User: The target is the DUF3791 domain-containing protein from Erysipelothrix, and the binder is a nanobody, numbered sequentially along its chain.

Target: MEWYMSVGSFPDREDLVATIFYQSKTIVEVSQENGFFEVCFYENDNKSYPLDEVLEMLDKAKKKLYRLRLDDK

Starting nanobody: QVQLQESGGGLVQPGGSLRLSCAASGSISGDYPYGWYRQAPGKQREQVATIGDDGSTYYADSVKGRFTISRDNAKNTVYLQMNSLKPEDTAVYYCNAMVPEDDDYYQMSWGQGTQVTVSS

Folding the sequences together gives this model.
């Protein structure tokens, strides 16, 4: 089992996006381009994931985006 | 910095095949995750295929059985073999590489995109 996170600007976006993967499948994207943190869930095969692992990954994504935004100034 | 260059796009008839290549250069070495994404005008970006650093793969349901992602680490190149192409596969295809930045995340680098058009 492998969760991983990437951060970068997609070709169709202007701000950074944190992408959370599980076994190389995109699960969620976290962004703050609208002035607050948002999560976008991708359609999948109705799989379930351990709640605490999802929460940990979302927290990492939010903290990383926040930190990178501060460094932008 | 990592630079990615896609190639192999073009115009093809339905049922045809194309092979996309994505060559990585710059400050890159090792087995990084790579992905192919696509976006048609007015549509949401779709993850098409991803190959992990351990060689595991993901494919979108819309392309399973028709597309194959692979890589040649000696050339720092990833490929997308696209068979049995349909008009619905028409899009700009982008590759990315996920380059480790620290213990907790990867930095995404994107290519410029290559157009694939499937039309009779």

Expert: All structures and binding effects here are model predictions, so experiments might show something different.

User: What happens when the nanobody's CDR3 takes Met98 to Leu and Met108 to Glu?

Expert: The predicted effect is positive, and this variant becomes the running best. Leu98 keeps methionine's contacts with target Ser6 and Phe21 and adds Tyr4. Glu108 gives up packing against target Phe10 and Phe21 but hydrogen bonds to Ser6, preserving the backbone bond to Val7. A branched hydrophobe beside aromatic rings and a carboxylate beside a hydroxyl both make sense, though either could drive the gain.

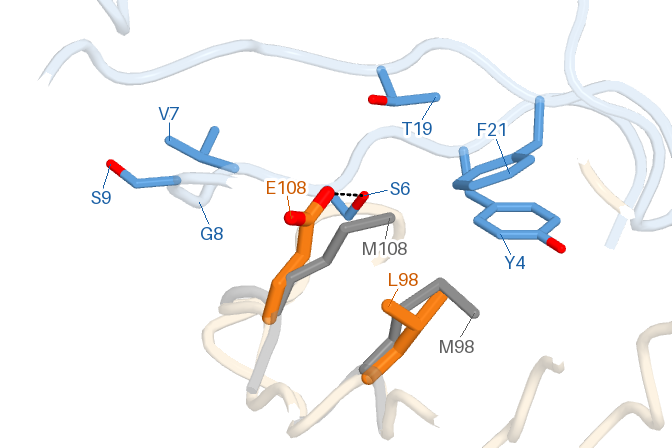
Met108 to Glu and Met98 to Leu near target Tyr4, Ser6 and Phe21, with old side chains gray, new ones orange and target residues blue. These views use one predicted model apiece and draw its polar contacts as dashes; the discussion ignores those that don't recur across predictions.

User: And Tyr105 to Phe with Glu108 to Asp?

Expert: The calculation disfavors the pair. Phe105 touches target Met5, Val7 and Lys64 just as tyrosine does. The shorter Asp108 still hydrogen bonds to target Ser6 and adds a bond to the Gly8 backbone, but packing against Ser6 fades at both 108 and Leu98. These small shifts leave the cause unclear.

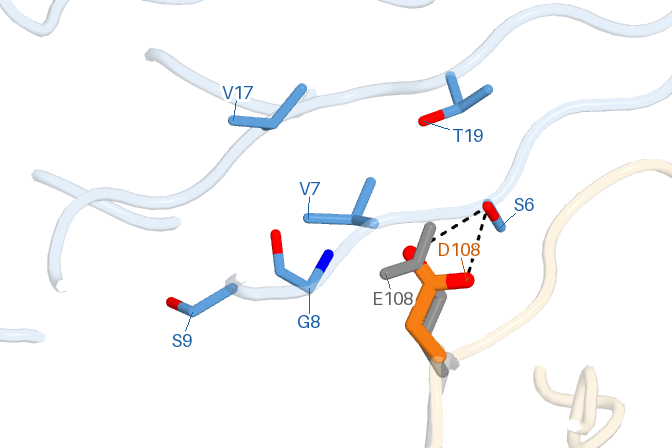
Glu108 to Asp beside target Ser6, Val7 and Gly8.

User: How about Tyr58 to Trp in CDR2 and Asp104 to Tyr in CDR3?

Expert: The predicted effect is negative. Where aspartate only grazes the target, Tyr104 rests against its Met1, Tyr4 and Lys60 and forms a backbone bond with Met5. Trp58, however, keeps target Lys25 and loses Ser24. That loss, or the removal of a negative charge near Lys60, may outweigh the new packing.

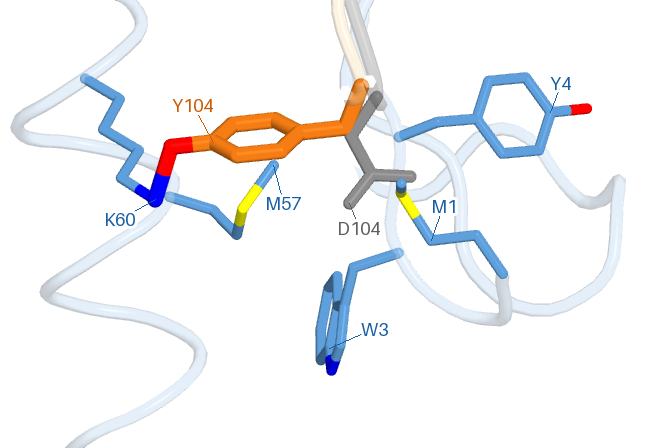
Asp104 to Tyr near target Met1, Tyr4 and Lys60.

User: What of Tyr58 to Asn plus Leu98 to Ile?

Expert: This is strongly disfavored by the calculation. No reliable binding arrangement emerges, so new contacts cannot be read. The substitutions remove the ring lying against target Ser24 and Lys25 and reshape the side chain facing Tyr4, Ser6 and Phe21.

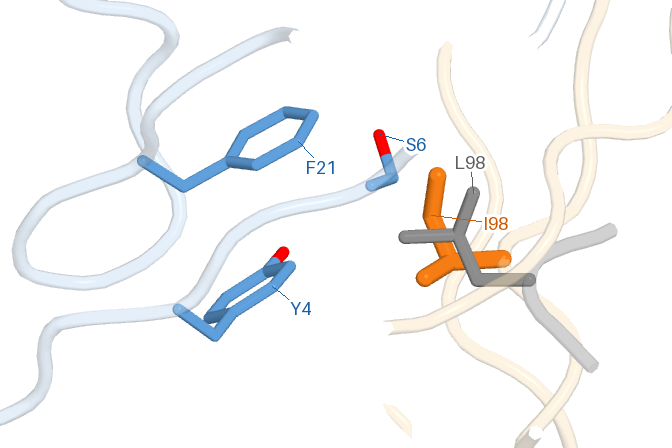
Leu98 to Ile, with target Tyr4, Ser6 and Phe21.

User: Suppose Leu98 to Ile comes with Tyr58 to Leu instead.

Expert: Again the predicted effect is strongly negative. Leu58 holds target Lys25 but not Ser24, and Ile98 retains only Phe21, losing Tyr4 and Ser6. Isoleucine branches closer to the backbone than leucine and may fit this strand surface less well, although the missing Tyr58 ring could matter as much.

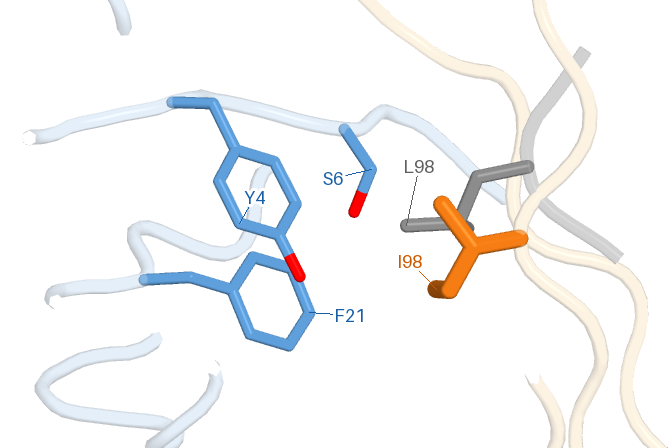
Leu98 to Ile facing target Tyr4, Ser6 and Phe21.

User: What about Thr50 to Arg in CDR2 and Tyr105 to Arg?

Expert: The calculation disfavors them by a wide margin. Arg50 trades threonine's hydrogen bond to the target Ser24 backbone for simple contact. Arg105 loses target Val7 and puts a positive charge close to Lys64, so repulsion plausibly adds to the cost of removing the ring.

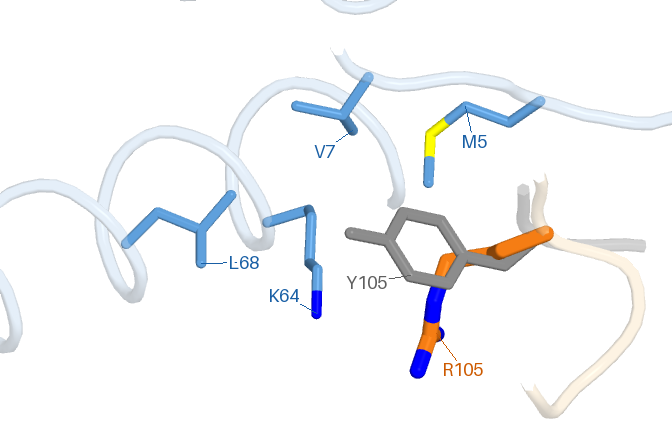
Tyr105 to Arg near target Met5, Val7 and Lys64.

User: And Tyr58 to Arg with Tyr106 to Asp in CDR3?

Expert: The predicted effect is large and negative, and the complex cannot be placed with confidence. In the running best, Tyr58 lies against target Ser24 and Lys25, while Tyr106 covers Tyr4 and Ser6 and bonds backbone to backbone with Met5 and Val7. Charged side chains probably replace those flat surfaces poorly.

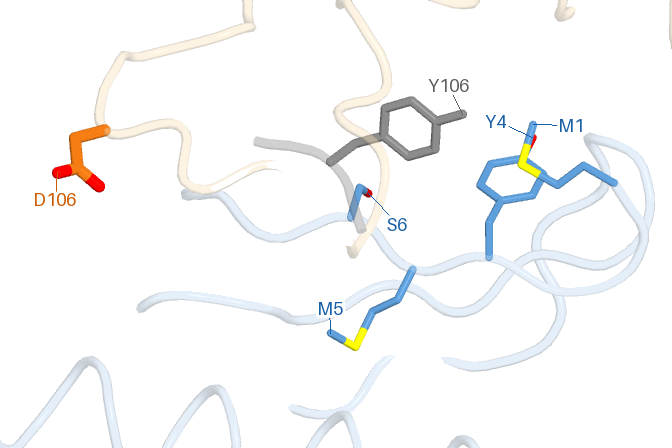
Tyr106 to Asp near target Tyr4, Met5 and Ser6, with the variant laid onto the earlier design's pose.

User: How do Tyr105 to Phe, Tyr106 to Asp and Glu108 to Leu fare together?

Expert: They are heavily disfavored by the calculation. Phe105 keeps tyrosine's contacts, and the backbone bonds to target Met5 and Val7 survive. But Asp106 no longer covers target Tyr4 and Ser6, and Leu108 reaches Phe10 while losing the Ser6 hydrogen bond. Backbone pairing alone seems insufficient.

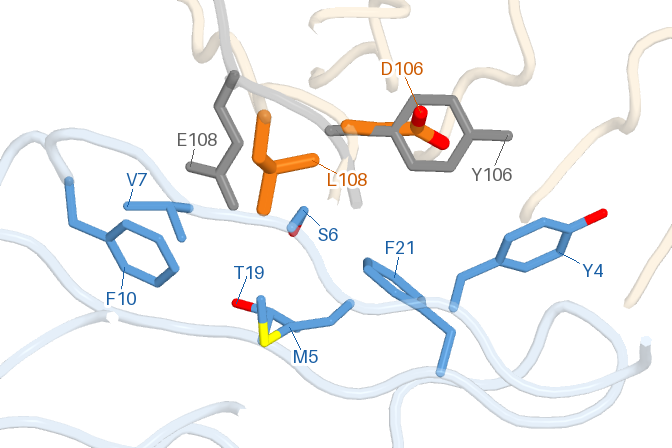
Glu108 to Leu and Tyr106 to Asp near target Tyr4, Ser6 and Phe10.

User: What about Glu101 to Met, Tyr105 to Trp and Tyr106 to Phe, all in CDR3?

Expert: The calculation favors this variant, and all three carry forward in the running best. Trp105 keeps target Met5, Val7 and Lys64 and extends to Ser6, Ala18, Lys60 and Ala61, bridging strands and helix. Its broad ring likely suits those small residues and the lysines' hydrocarbon stems. Phe106 preserves tyrosine's contacts. Met101 touches target Lys64 where glutamate has no lasting partner, and the nanobody's Asp103 gains a salt bridge to that lysine. The credit cannot be divided.

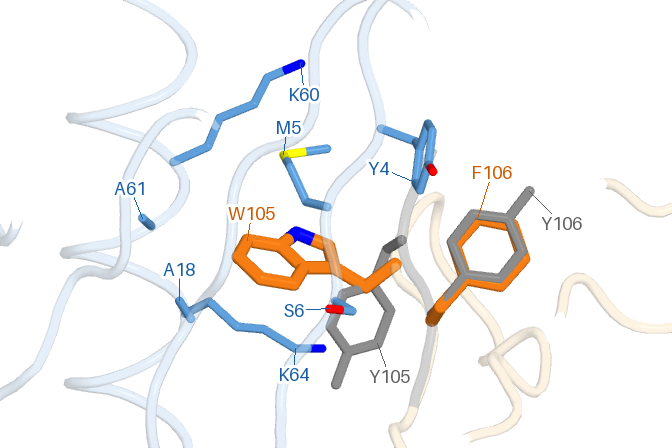
Tyr105 to Trp and Tyr106 to Phe among target Tyr4, Met5, Ala18, Lys60, Ala61 and Lys64.

User: And Asp103 to Glu with Phe106 to Asp?

Expert: Here the predicted effect is negative. Asp103 forms salt bridges with target Lys64 and Arg67, whereas the longer Glu103 finds no stable partner despite its identical charge. Asp106 keeps the backbone bonds and target Ser6 but loses Tyr4. Both charge placement and aromatic packing may matter.

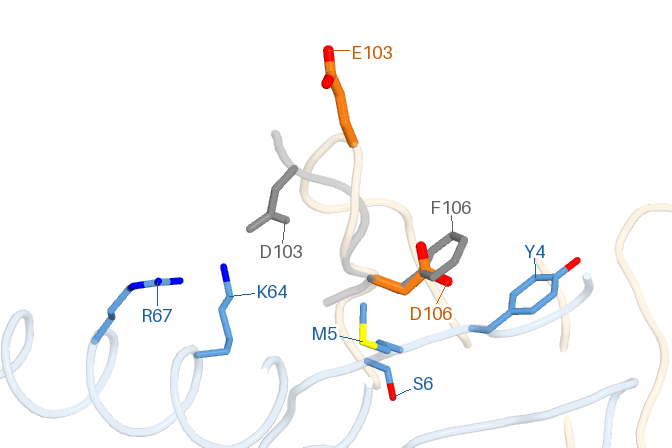
Phe106 to Asp and Asp103 to Glu, with target Tyr4, Ser6, Lys64 and Arg67.

User: What do Pro33 to Ile in CDR1 and Gly52 to Asn in CDR2 do?

Expert: Their predicted effect is positive, and both join the running best. Neither old residue holds a consistent contact at this stage. Ile33 now meets the hydrophobic target Met1, and the Asn52 amide hydrogen bonds to Ser24. The nanobody's framework Tyr37 also engages target Thr26 and Tyr42, but it does so in several disfavored variants too, making that a weak explanation.

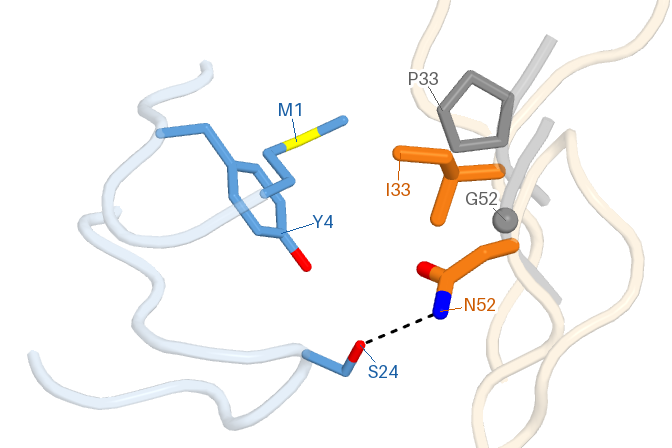
Gly52 to Asn and Pro33 to Ile near target Met1, Tyr4 and Ser24.

User: How about Ile33 to Ser and Tyr58 to Gln?

Expert: This pair is disfavored by the calculation. The small, polar Ser33 loses target Met1, and Gln58 keeps Lys25 but lets go of Ser24. Reduced packing at either site could account for the result.

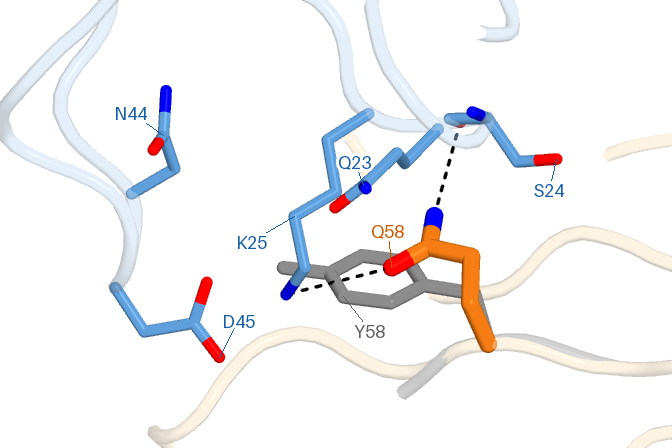
Tyr58 to Gln beside target Ser24 and Lys25.

User: And Tyr58 to Gln paired with Leu98 to Trp?

Expert: The predicted effect is sharply negative. Gln58 hydrogen bonds to target Ser24 but lacks tyrosine's packing. Trp98 touches target Tyr4 and Phe21, as leucine does, while the nanobody's Tyr37 loses Thr26 and Tyr42. The steeper drop than in the previous variant hints that tryptophan is too bulky here, though the two also differ at 33.

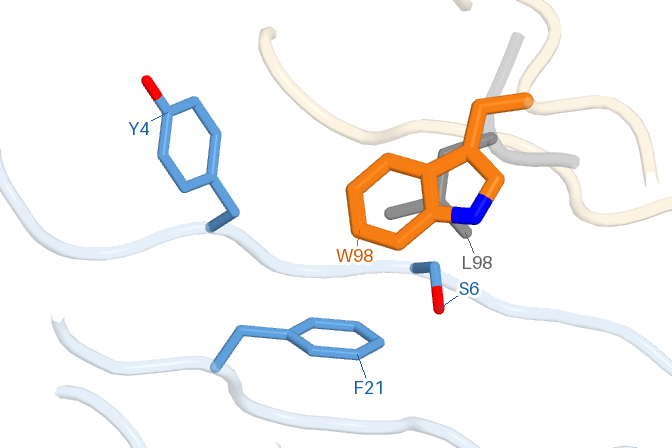
Leu98 to Trp against target Tyr4, Ser6 and Phe21.

User: What about Asn52 to His, Phe106 to Val and Glu108 to Ser?

Expert: The calculation strongly disfavors the combination and gives no trustworthy arrangement. It replaces the amide bonded to target Ser24, the ring covering Met1, Tyr4 and Ser6, and the glutamate resting on Ser6. Which loss matters most is unresolved.

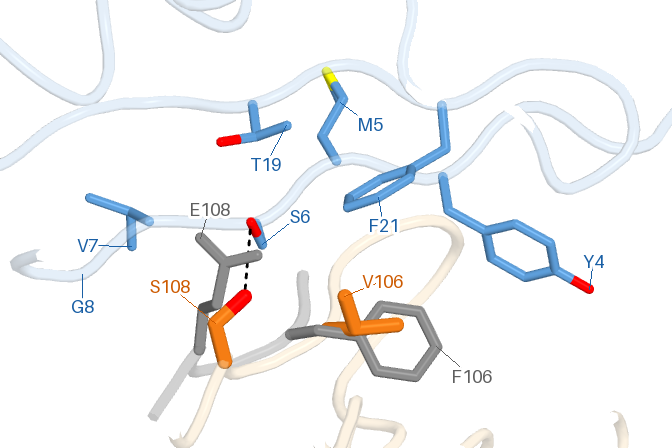
Phe106 to Val and Glu108 to Ser along target Tyr4 to Gly8.

User: And Phe106 to Val with Glu108 to Tyr?

Expert: The predicted effect is again strongly negative, with the binding geometry too uncertain to read. Both positions normally pair with the target strand around Ser6, and a ring at 108 apparently cannot make up for removing the one at 106.

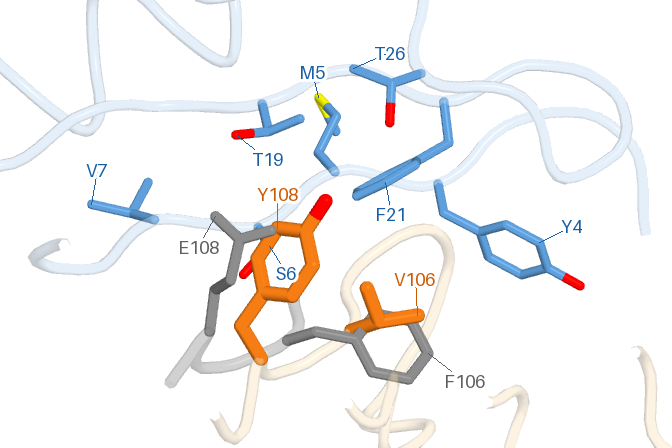
Glu108 to Tyr and Phe106 to Val near target Tyr4, Ser6 and Phe21.

User: What happens with Met101 to Val, Phe106 to Val and Glu108 to Thr?

Expert: These are strongly disfavored by the calculation. Val101 loses only methionine's glancing contacts, and Thr108 hydrogen bonds to target Ser6. The backbone pairing holds, but Val106 misses target Met1 and Tyr4, and neighboring Trp105 loses Ala18 and Lys60. The ring at 106 may help seat the whole loop.

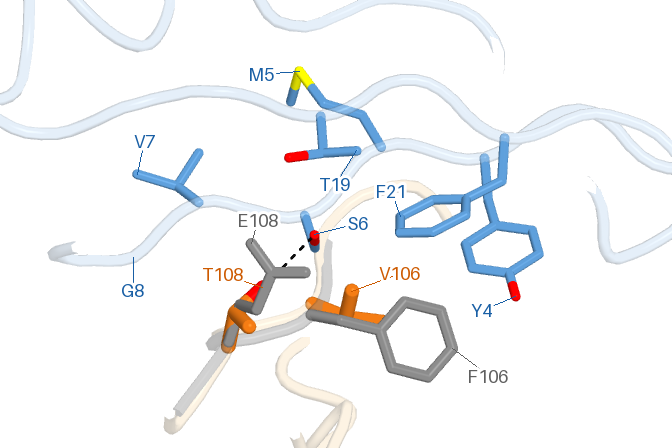
Phe106 to Val and Glu108 to Thr beside target Tyr4, Ser6 and Val7.

User: How about Tyr32 to Ser in CDR1, Asn52 to Phe and Trp105 to Tyr?

Expert: The predicted effect is negative. Position 32 has no persistent target contact either way. Phe52 exchanges the hydrogen bond to target Ser24 for packing on Ser24 and Tyr4. Tyr105 retreats to target Met5, Val7 and Lys64, consistent with the larger tryptophan filling this site better.

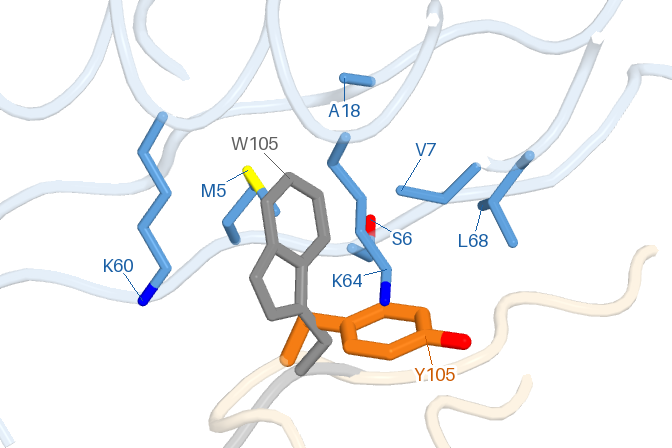
Trp105 to Tyr among target Met5, Val7, Ala18, Lys60 and Lys64.

User: And Tyr32 to Ser with Phe106 to Tyr and Gln107 to Leu in CDR3?

Expert: The predicted effect is neutral, so the running best stands. Ser32 stays out of contact. Tyr106 loses target Met1 but keeps Tyr4, Ser6 and the backbone pairing. Leu107 merely brushes target Val7, where glutamine hydrogen bonds to the backbone. Unless effects cancel, that bond is dispensable and either ring serves at 106.

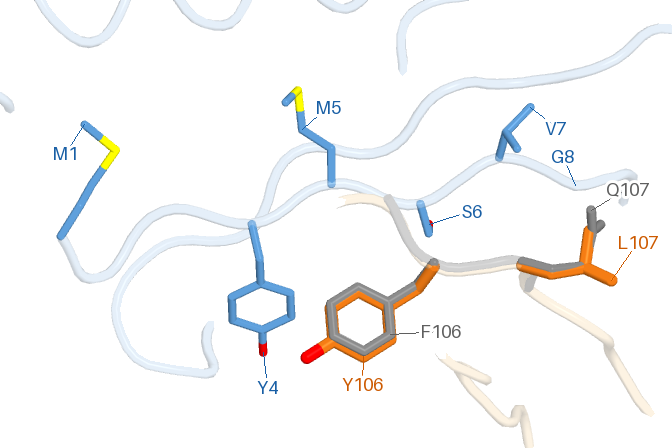
Phe106 to Tyr and Gln107 to Leu near target Met1, Tyr4, Ser6 and Val7.

User: What about Tyr58 to Phe and Phe106 to Val?

Expert: The calculation disfavors them heavily. Phe58 keeps target Lys25 but swaps Ser24 for Asn44. Val106 still touches target Tyr4 and Ser6, yet loses Met1 and the backbone bond to Val7. Every variant with Val106 fares much worse, which points to that substitution, although it never appears alone.

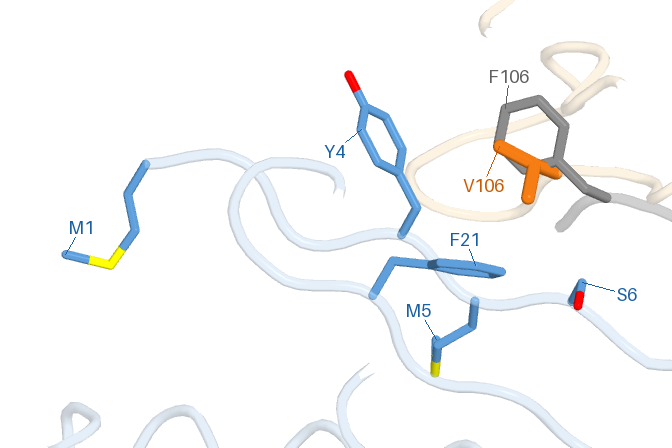
Phe106 to Val beside target Met1, Tyr4, Met5 and Ser6.

User: Which design comes out best overall?

Expert: The one combining Pro33 to Ile, Gly52 to Asn, Met98 to Leu, Glu101 to Met, Tyr105 to Trp, Tyr106 to Phe and Met108 to Glu. The calculation favors it far above the start, and its predicted interface is confident.

Final nanobody: QVQLQESGGGLVQPGGSLRLSCAASGSISGDYIYGWYRQAPGKQREQVATINDDGSTYYADSVKGRFTISRDNAKNTVYLQMNSLKPEDTAVYYCNALVPMDDDWFQESWGQGTQVTVSS

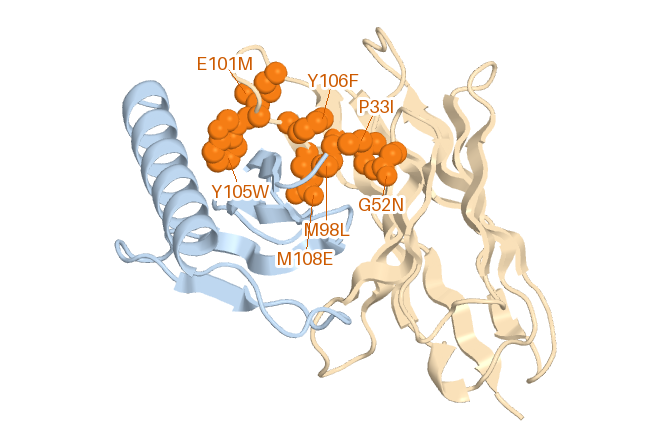
The whole final complex, with the target pale blue, the nanobody pale orange and side chains that differ from the start as orange spheres.

User: What does this target want from a binder?

Expert: The predictions favor a CDR3 that pairs its backbone with target Met5 and Val7 and covers the surrounding surface. That means tryptophan at 105 reaching toward the target helix, phenylalanine or tyrosine at 106 over target Tyr4, leucine at 98 against Tyr4 and Phe21, glutamate at 108 beside Ser6, and aspartate at 103 opposite Lys64.

Elsewhere, they favor a hydrophobe at 33 near target Met1, asparagine at 52 bonding to Ser24, and tyrosine at 58 across Ser24 and Lys25. The unchanged framework contributes too: Tyr37 and Gln47 bond to target Thr26, Arg45 pairs with Glu29, and Trp110 lies against Phe10 and Pro11.

The calculation disfavors variants with valine or aspartate at 106, arginine at 105 near target Lys64, isoleucine or tryptophan at 98, or any tested replacement for Tyr58. Since substitutions always come in groups, these preferences are inferences, best supported where the pattern repeats, at 58 and 106.